# Design review: a minibinder against a Halomonas DUF4376 protein

A leucine stands out among the alanines and glycines on one helical face of the target, a DUF4376 domain-containing protein from an unclassified Halomonas. The starting binder, 81 residues long, lays its second and third helices across this face and reaches the acidic strands beside it.

Target sequence: MDAARDEAFASGLEYDFNGETDVVQTRPQDQVNLLGLQAKAQRLIAAGQPEATLTFRGLKNVNRELTATEVEALTLAALGHIEGIYQKSWQLKDRLDAALEAGEHEKLKEVFW

Starting binder: SLEEFMEAARRFKELLKELLKMYEDERMRRVFRNLRRAVRNLLEQLEGASPDAYEQAYDIVKRMVDFLEAIRERARRRRRQ

Computed backbone of the complex, before any changes:
């Protein structure tokens, strides 16, 4: 169950950069970096500098110059991706737990008969 | 709540449609399309989820709505100036 979640995080979010597809990495360690980048973009926007550029580097290891506005959008898209992975993981875990409980009931019937 | 989430998602779709009509700049249009894909994927992941799952999803979609509203407001100010 956690392995499937980790695989989804490892695959990252496909994202279009000026017509070229790259991947925004969303591994747990990347999630911290994404939050830091978002905070930096939000600070620039609040300072009246939404067109100020930041460097983003995805899976292809290409430096991409994005405006603070573009960075905020990228990090919001990544947060949506991350949330979807958590929700799917929780659904699968709930189904697994239900199946295990059903198996335990069957096992107990056999022992206490 | 599910109701709050669905209202935010509907608002997101309305704002996105408006912004795609307003913007001819391909960089910004890509920003909007990337966000649309993210929300579509989130909606698909939440299909059949319990009401509690929608609270965190609501926060994320609401933040996207706020982001799009801020962009629309900036675009309207630039047109007046």
């Amino acid at each position: 169950m956690d392995a499937a979640r980790d695989e989804a995080f490892a695959s990252g979010l496909e994202y279009d950069f000026n017509g070229e597809t790259d991947v925004v990495q969303t591994r747990p360690q990347d999630q911290v970096n994404l939050l830091g980048l978002q905070a930096k973009a939000q600070r620039l926007i609040a300072a009246g500098q939404p067109e100020a550029t930041l460097t983003f580097r995805g899976l292809k290891n290409v430096n991409r110059e994005l405006t603070a506005t573009e960075v905020e959008a990228l990090t919001l898209a990544a947060l949506g991706h991350i949330e979807g992975i958590y929700q799917k993981s929780w659904q699968l875990k709930d189904r697994l737990d239900a199946a295990l409980e059903a198996g335990e009931h069957e096992k107990l019937k056999e022992v206490f008969w | 709540s599910l109701e709050e989430f669905m209202e935010a998602a509907r608002r997101f779709k309305e704002l996105l449609k408006e912004l795609l009509k307003m913007y001819e700049d391909e960089r910004m249009r890509r920003v909007f399309r990337n966000l649309r894909r993210a929300v579509r994927n989130l909606l698909e992941q939440l299909e059949g989820a319990s009401p509690d799952a929608y609270e965190q999803a609501y926060d994320i979609v609401k933040r996207m709505v706020d982001f799009l509203e801020a962009i629309r407001e900036r675009a309207r100010r630039r047109r007046r100036q």

All structures and binding effects described here are computed predictions, not experimental findings. Each design is compared with the parent sequence, meaning the best binder up to that point. Residues belong to the binder unless marked as the target's.

## Helix 2 and the acidic strands

The first design is Arg27Val+Gln56His, and it is predicted to bind more loosely than the parent sequence. Arg27 forms a salt bridge with target Glu70 and a hydrogen bond to the backbone of target Glu65, whereas valine only rests against that Glu70. His56, on helix 3, settles against target Glu83. The lost polar contacts are a plausible cause, though the two edits are not separated.

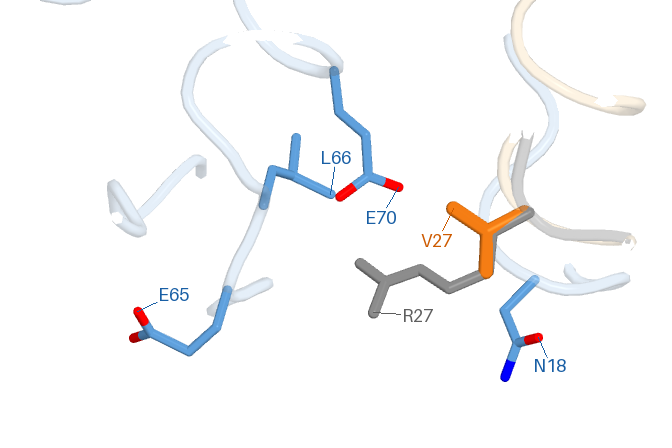
Arg27Val, with the old side chain in gray, the new one in orange, and target Asn18, Glu65, Leu66 and Glu70 in blue. Only one of the repeated predictions is pictured each time, with dashes for its possible hydrogen bonds; the discussion ignores those that don't recur across predictions.

As a variant of the parent sequence, Arg30Ala is a stronger predicted binder. Arg30 lies against target Asp16 and Asn18 and pairs with the aspartate, while alanine hardly reaches either. Arg33 takes over the salt bridge, and Arg27 and Asn34 gain contacts nearby, so the long, charged side chain may have been crowding its neighbors. The edit is carried forward.

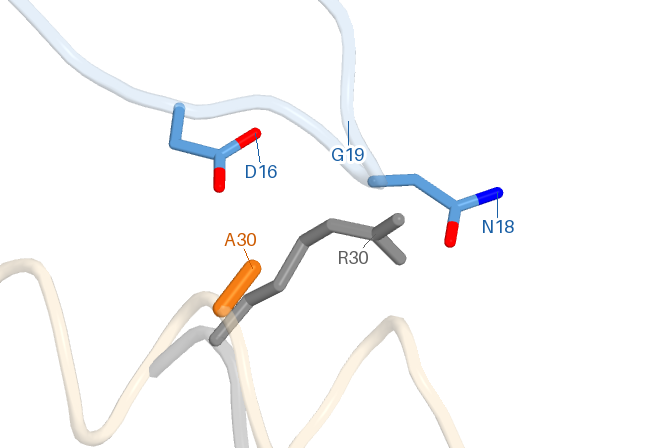
Arg30Ala beside target Asp16, Asn18 and Gly19.

For Ala30Asn, the computed binding verdict is neutral. Asparagine touches target Asp16 and Asn18 and hydrogen-bonds to the aspartate's backbone, but the contacts just gained by Arg27, Arg33 and Asn34 disappear. The trade appears even, and alanine stays.

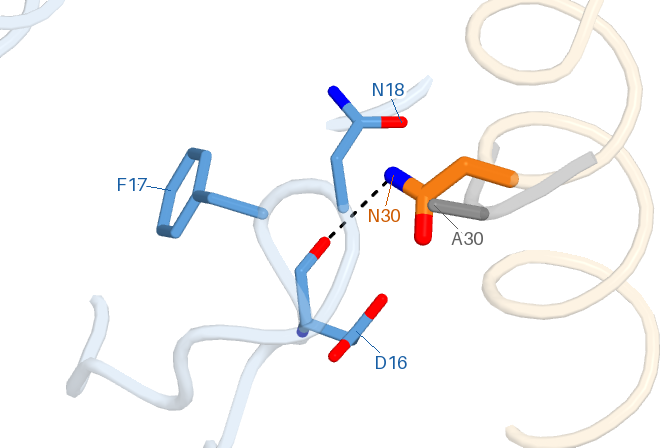
Ala30Asn beside target Asp16, Phe17 and Asn18.

The modeled complex suggests that Arg37Lys leaves binding about the same. Arg37 makes a backbone hydrogen bond and a salt bridge with target Glu14, which lysine only grazes. These bonds seem to add little, perhaps because water competes for them.

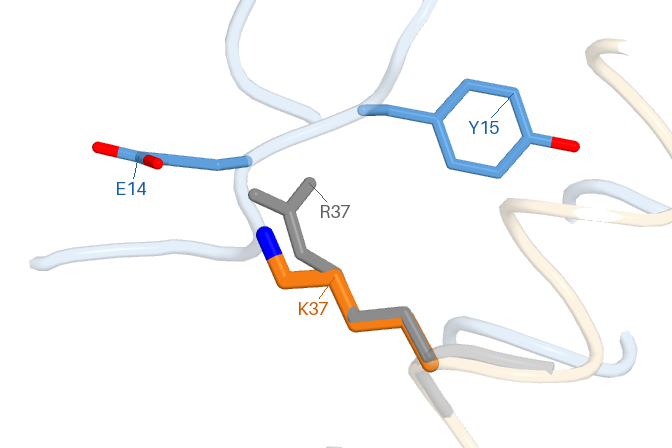
Arg37Lys beside target Glu14 and Tyr15.

## The helical face and its ends

Arg27Thr+Arg63Tyr is flagged for a large predicted loss of affinity. The binder cannot be placed reliably, so its new contacts are unknown. In the parent sequence, Arg27 bonds to target Glu65 and Glu70, while Arg63 on helix 3 hydrogen-bonds to target Gln38 and lies against the central leucine, target Leu76. Losing either arginine could be responsible.

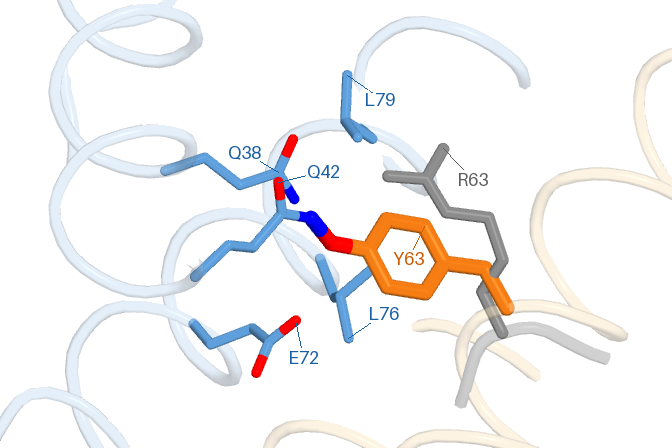
Arg63Tyr among target Gln38, Gln42, Glu72, Leu76 and Leu79.

The next design, Gln45Met+Ala49Met, is predicted to bind more tightly than the parent sequence. Met45 keeps the helix 2 contact with target Gly84. In the following loop, Ala49 scarcely reaches target Gln91, but Met49 stretches across target Gln87, Lys88 and Gln91. Gln56 also gains a hydrogen bond to target Gln87. Flexible nonpolar side chains probably suit the carbon stems of these polar residues, although neither edit can be credited alone. Both are carried forward.

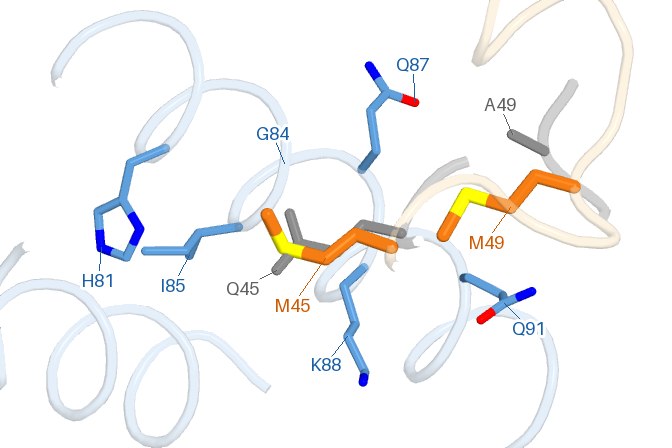
Gln45Met+Ala49Met near target Gly84, Gln87, Lys88 and Gln91.

Relative to this new parent sequence, Leu35Glu+Arg63Ala is expected to be a far weaker binder. No dependable arrangement of the complex emerges. Leu35 on helix 2 normally covers target Ala73 and Ala77, which offer nothing to offset a buried charge, and alanine is too short to replace Arg63 at target Gln38. Both edits may contribute.

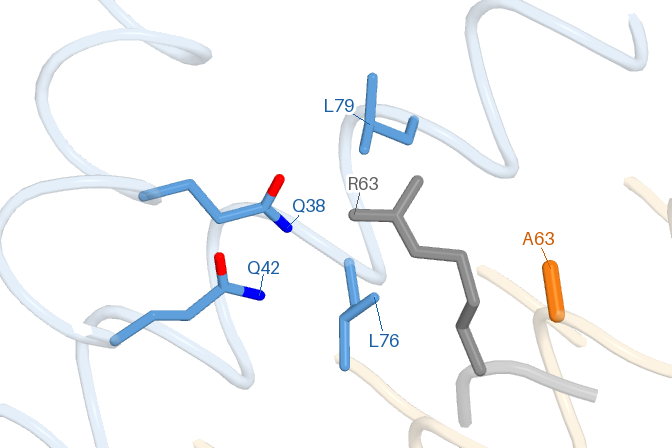
Arg63Ala, overlaid on the parent's pose, with target Gln38, Gln42, Leu76 and Leu79.

On Met64Ala, the predicted verdict is unfavorable. Met64 presses on target Leu76 from helix 3. Alanine nearly loses that contact, and Ile60 also comes away from the leucine, suggesting that it needs fuller hydrophobic cover.

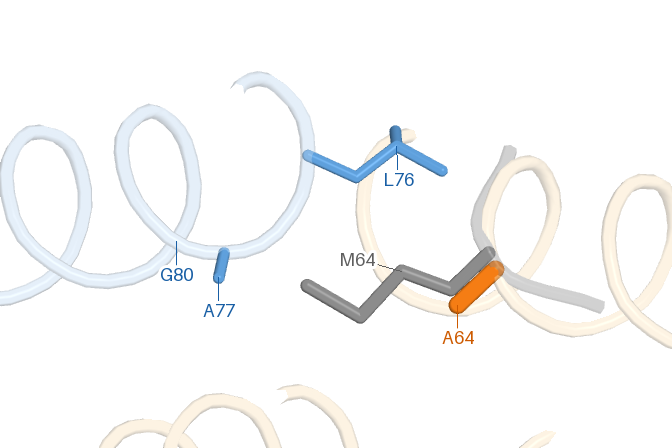
Met64Ala facing target Leu76, Ala77 and Gly80.

Modeling indicates that Leu42Ile loosens binding. Leu42 on helix 2 only brushes target Gly80 and Gly84, whereas isoleucine sits against the first of these, and Gln56 loses its hydrogen bond to target Gln87. Branching close to the backbone may disturb how the helices lie together, despite the added contact.

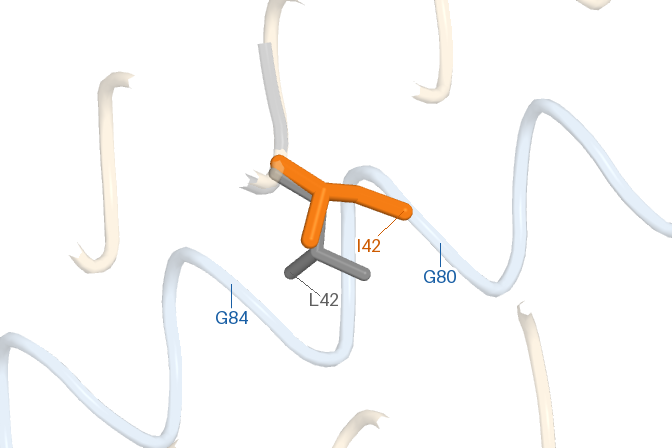
Leu42Ile facing target Gly80 and Gly84.

The flag on Arg27Ile+Ala38Ile is a large computed drop in affinity. The binder's position becomes uncertain. Isoleucine cannot reproduce the bonds from Arg27 to target Glu65 and Glu70, and it may be too bulky where Ala38 on helix 2 meets target Ala77. The share of each edit is unknown.

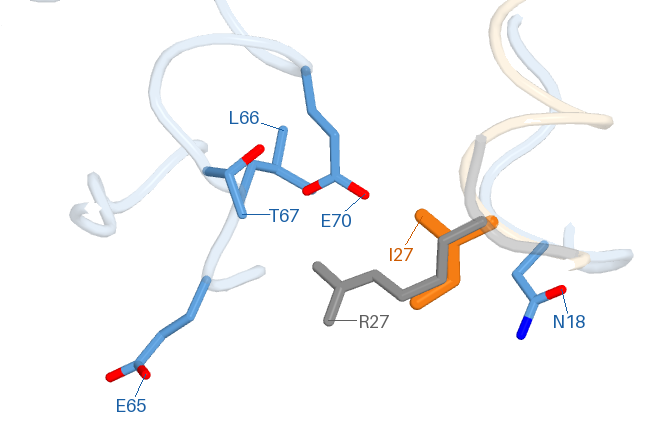
Arg27Ile near target Asn18, Glu65, Thr67 and Glu70.

With Arg63Trp under evaluation, the result is a much looser predicted binder. Tryptophan lies on target Leu76 and Leu79 but gives up the hydrogen bond to target Gln38. Contacts made by Met28 and Ile60 also go, along with the Gln56 hydrogen bond. Extra hydrophobic surface apparently cannot replace arginine's slender stem and polar tip.

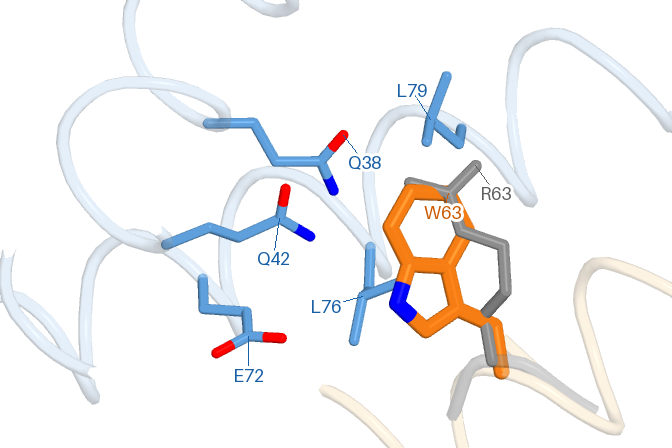
Arg63Trp among target Gln38, Gln42, Glu72, Leu76 and Leu79.

## The polar margins

As a variant of the parent sequence, Ala30Ile is predicted to bind about equally well. Isoleucine reaches target Asp16 and Asn18, while Arg33 loses its salt bridge and Arg74 its contacts with target Pro50 and Thr69. Position 30 thus accepts several uncharged side chains, which suggests that the earlier gain comes from removing arginine more than from alanine itself. Alanine is retained.

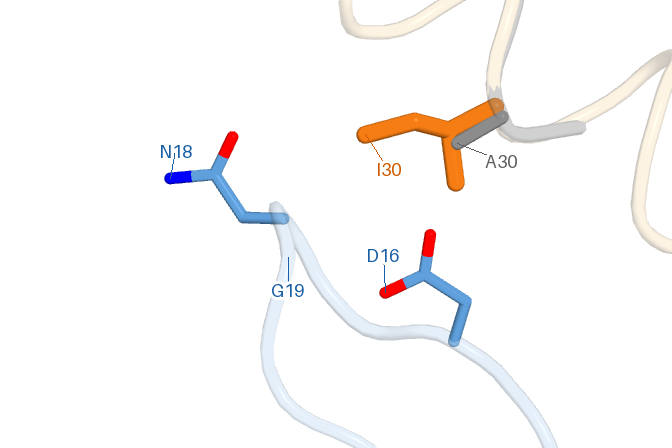
Ala30Ile beside target Asp16, Asn18 and Gly19.

Looking at Arg33Lys+Arg74Glu, the modeled verdict is unfavorable. Arg33 on helix 2 pairs with target Asp16, and Arg74 on helix 3 touches target Pro50 and hydrogen-bonds to target Thr69. Neither replacement holds a lasting contact, and Arg78 loses its salt bridge to target Glu51. A new negative charge near that acidic loop may be unwelcome, though its effect is not isolated.

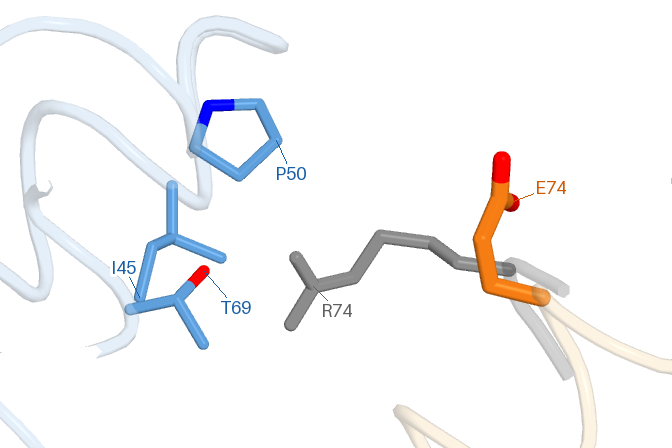
Arg74Glu near target Ile45, Pro50 and Thr69.

## Along helix 2 and the adjoining loop

The modeled complex suggests that Ala38Arg+Gly48Met loosens binding greatly. Ala38 meets only target Ala77, whereas arginine extends over target Gly80 and His81 as well. In the loop, position 48 swaps a glancing contact with target Gln91 for one with target Arg95. Met28, Leu46 and Ile60 all lose contacts, as might happen if bulk at position 38 wedges the helices apart, but Met48 could also contribute.

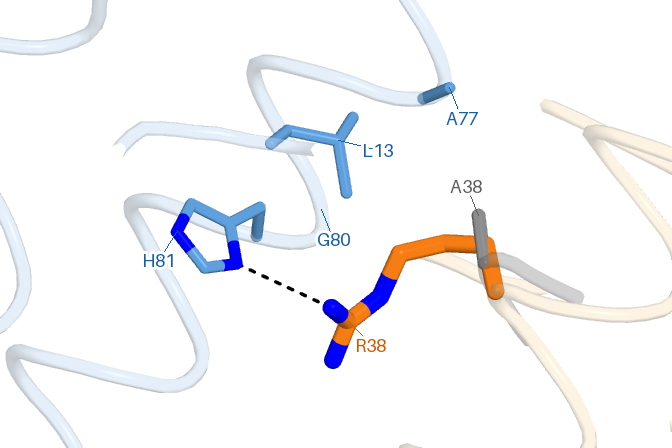
Ala38Arg among target Leu13, Ala77, Gly80 and His81.

Leu46Lys is flagged as making little predicted difference to affinity. Leucine leans on target Gln87, while lysine finds no stable partner. Contacts elsewhere shift both ways, including a new hydrogen bond between Arg27 and target Asn18. The leucine's contact appears dispensable, but the edit is not adopted.

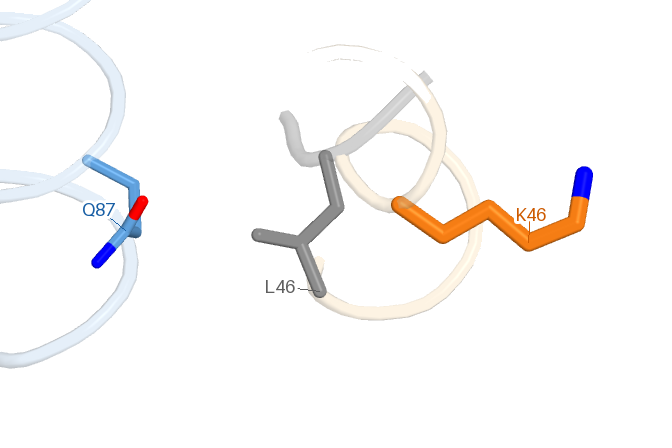
Leu46Lys beside target Gln87.

The design carrying Leu35Arg is predicted to bind far more loosely than the parent sequence. It yields no trustworthy bound structure. The methyl groups of target Ala73 and Ala77 suit leucine and presumably cannot accommodate a long, charged side chain.

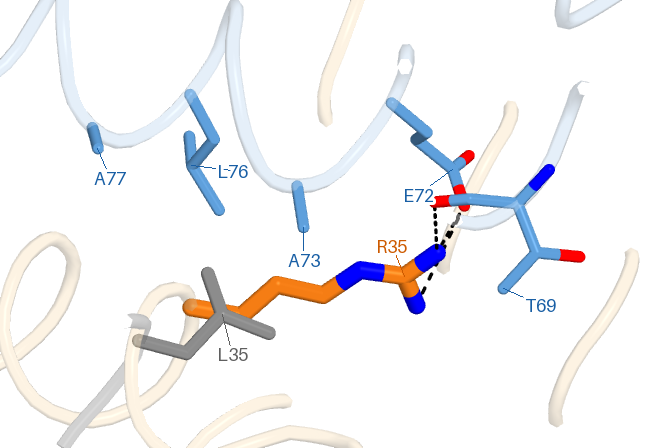
Leu35Arg near target Thr69, Glu72, Ala73, Leu76 and Ala77.

Against the parent sequence, Arg37Ile is expected to be about as effective a binder. The hydrogen bond to the backbone of target Glu14 disappears, and isoleucine makes no persistent contact in its place. As with lysine, this suggests that position 37 contributes little. Arginine stays.

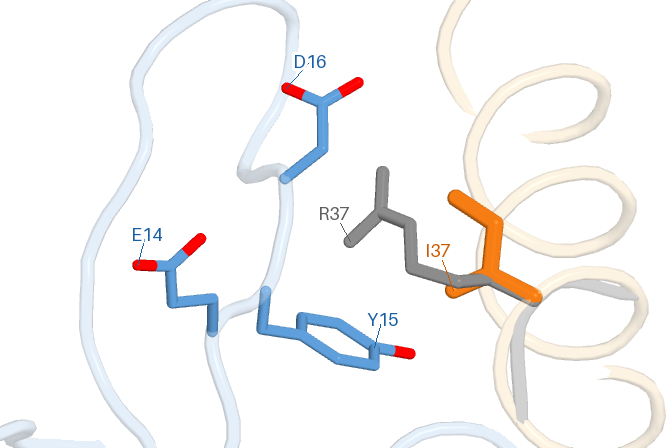
Arg37Ile beside target Glu14, Tyr15 and Asp16.

For Leu35Asn, the computed verdict is strongly unfavorable. The binder again has no well-defined placement. Asparagine is uncharged and close to leucine in size, so the likely common fault of the replacements tried here is polarity over target Ala73 and Ala77.

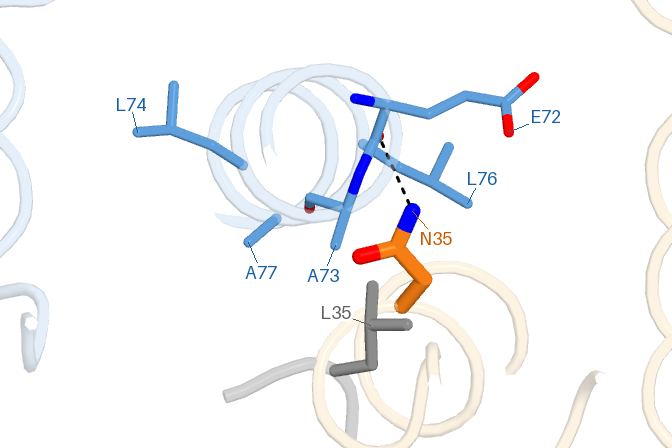
Leu35Asn near target Glu72, Ala73, Leu76 and Ala77.

## The whole interface

The best design is Arg30Ala+Gln45Met+Ala49Met. It is predicted to bind far better than the starting binder, and its interface is modeled with confidence.

Final binder: SLEEFMEAARRFKELLKELLKMYEDERMRAVFRNLRRAVRNLLEMLEGMSPDAYEQAYDIVKRMVDFLEAIRERARRRRRQ

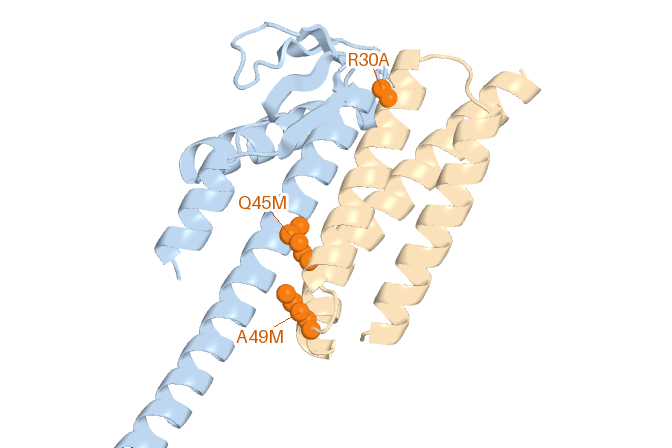
The final complex, with the target in pale blue, the binder in pale orange, and the side chains changed by Arg30Ala+Gln45Met+Ala49Met as orange spheres.

The predictions favor a close-fitting nonpolar core: Leu35 over target Ala73 and Ala77, Met64 on target Leu76, and leucine rather than isoleucine at position 42. Ile60, Phe67 and Ile71 extend this surface but are untested. The methionine pair at 45 and 49 is favored where the binder meets target Gly84 through Gln91.

Around the core, the predictions favor Arg63 reaching target Gln38 and an uncharged residue at position 30. They also support a small residue at 38, Arg27 against target Glu70, and keeping Arg33 and Arg74, although that evidence comes only from paired edits. Positions 37 and 46 tolerate the replacements tried. The changes to avoid are polarity at 35, an aromatic ring at 63, truncation at 64 and, less certainly, bulk at 38 or an acid at 74.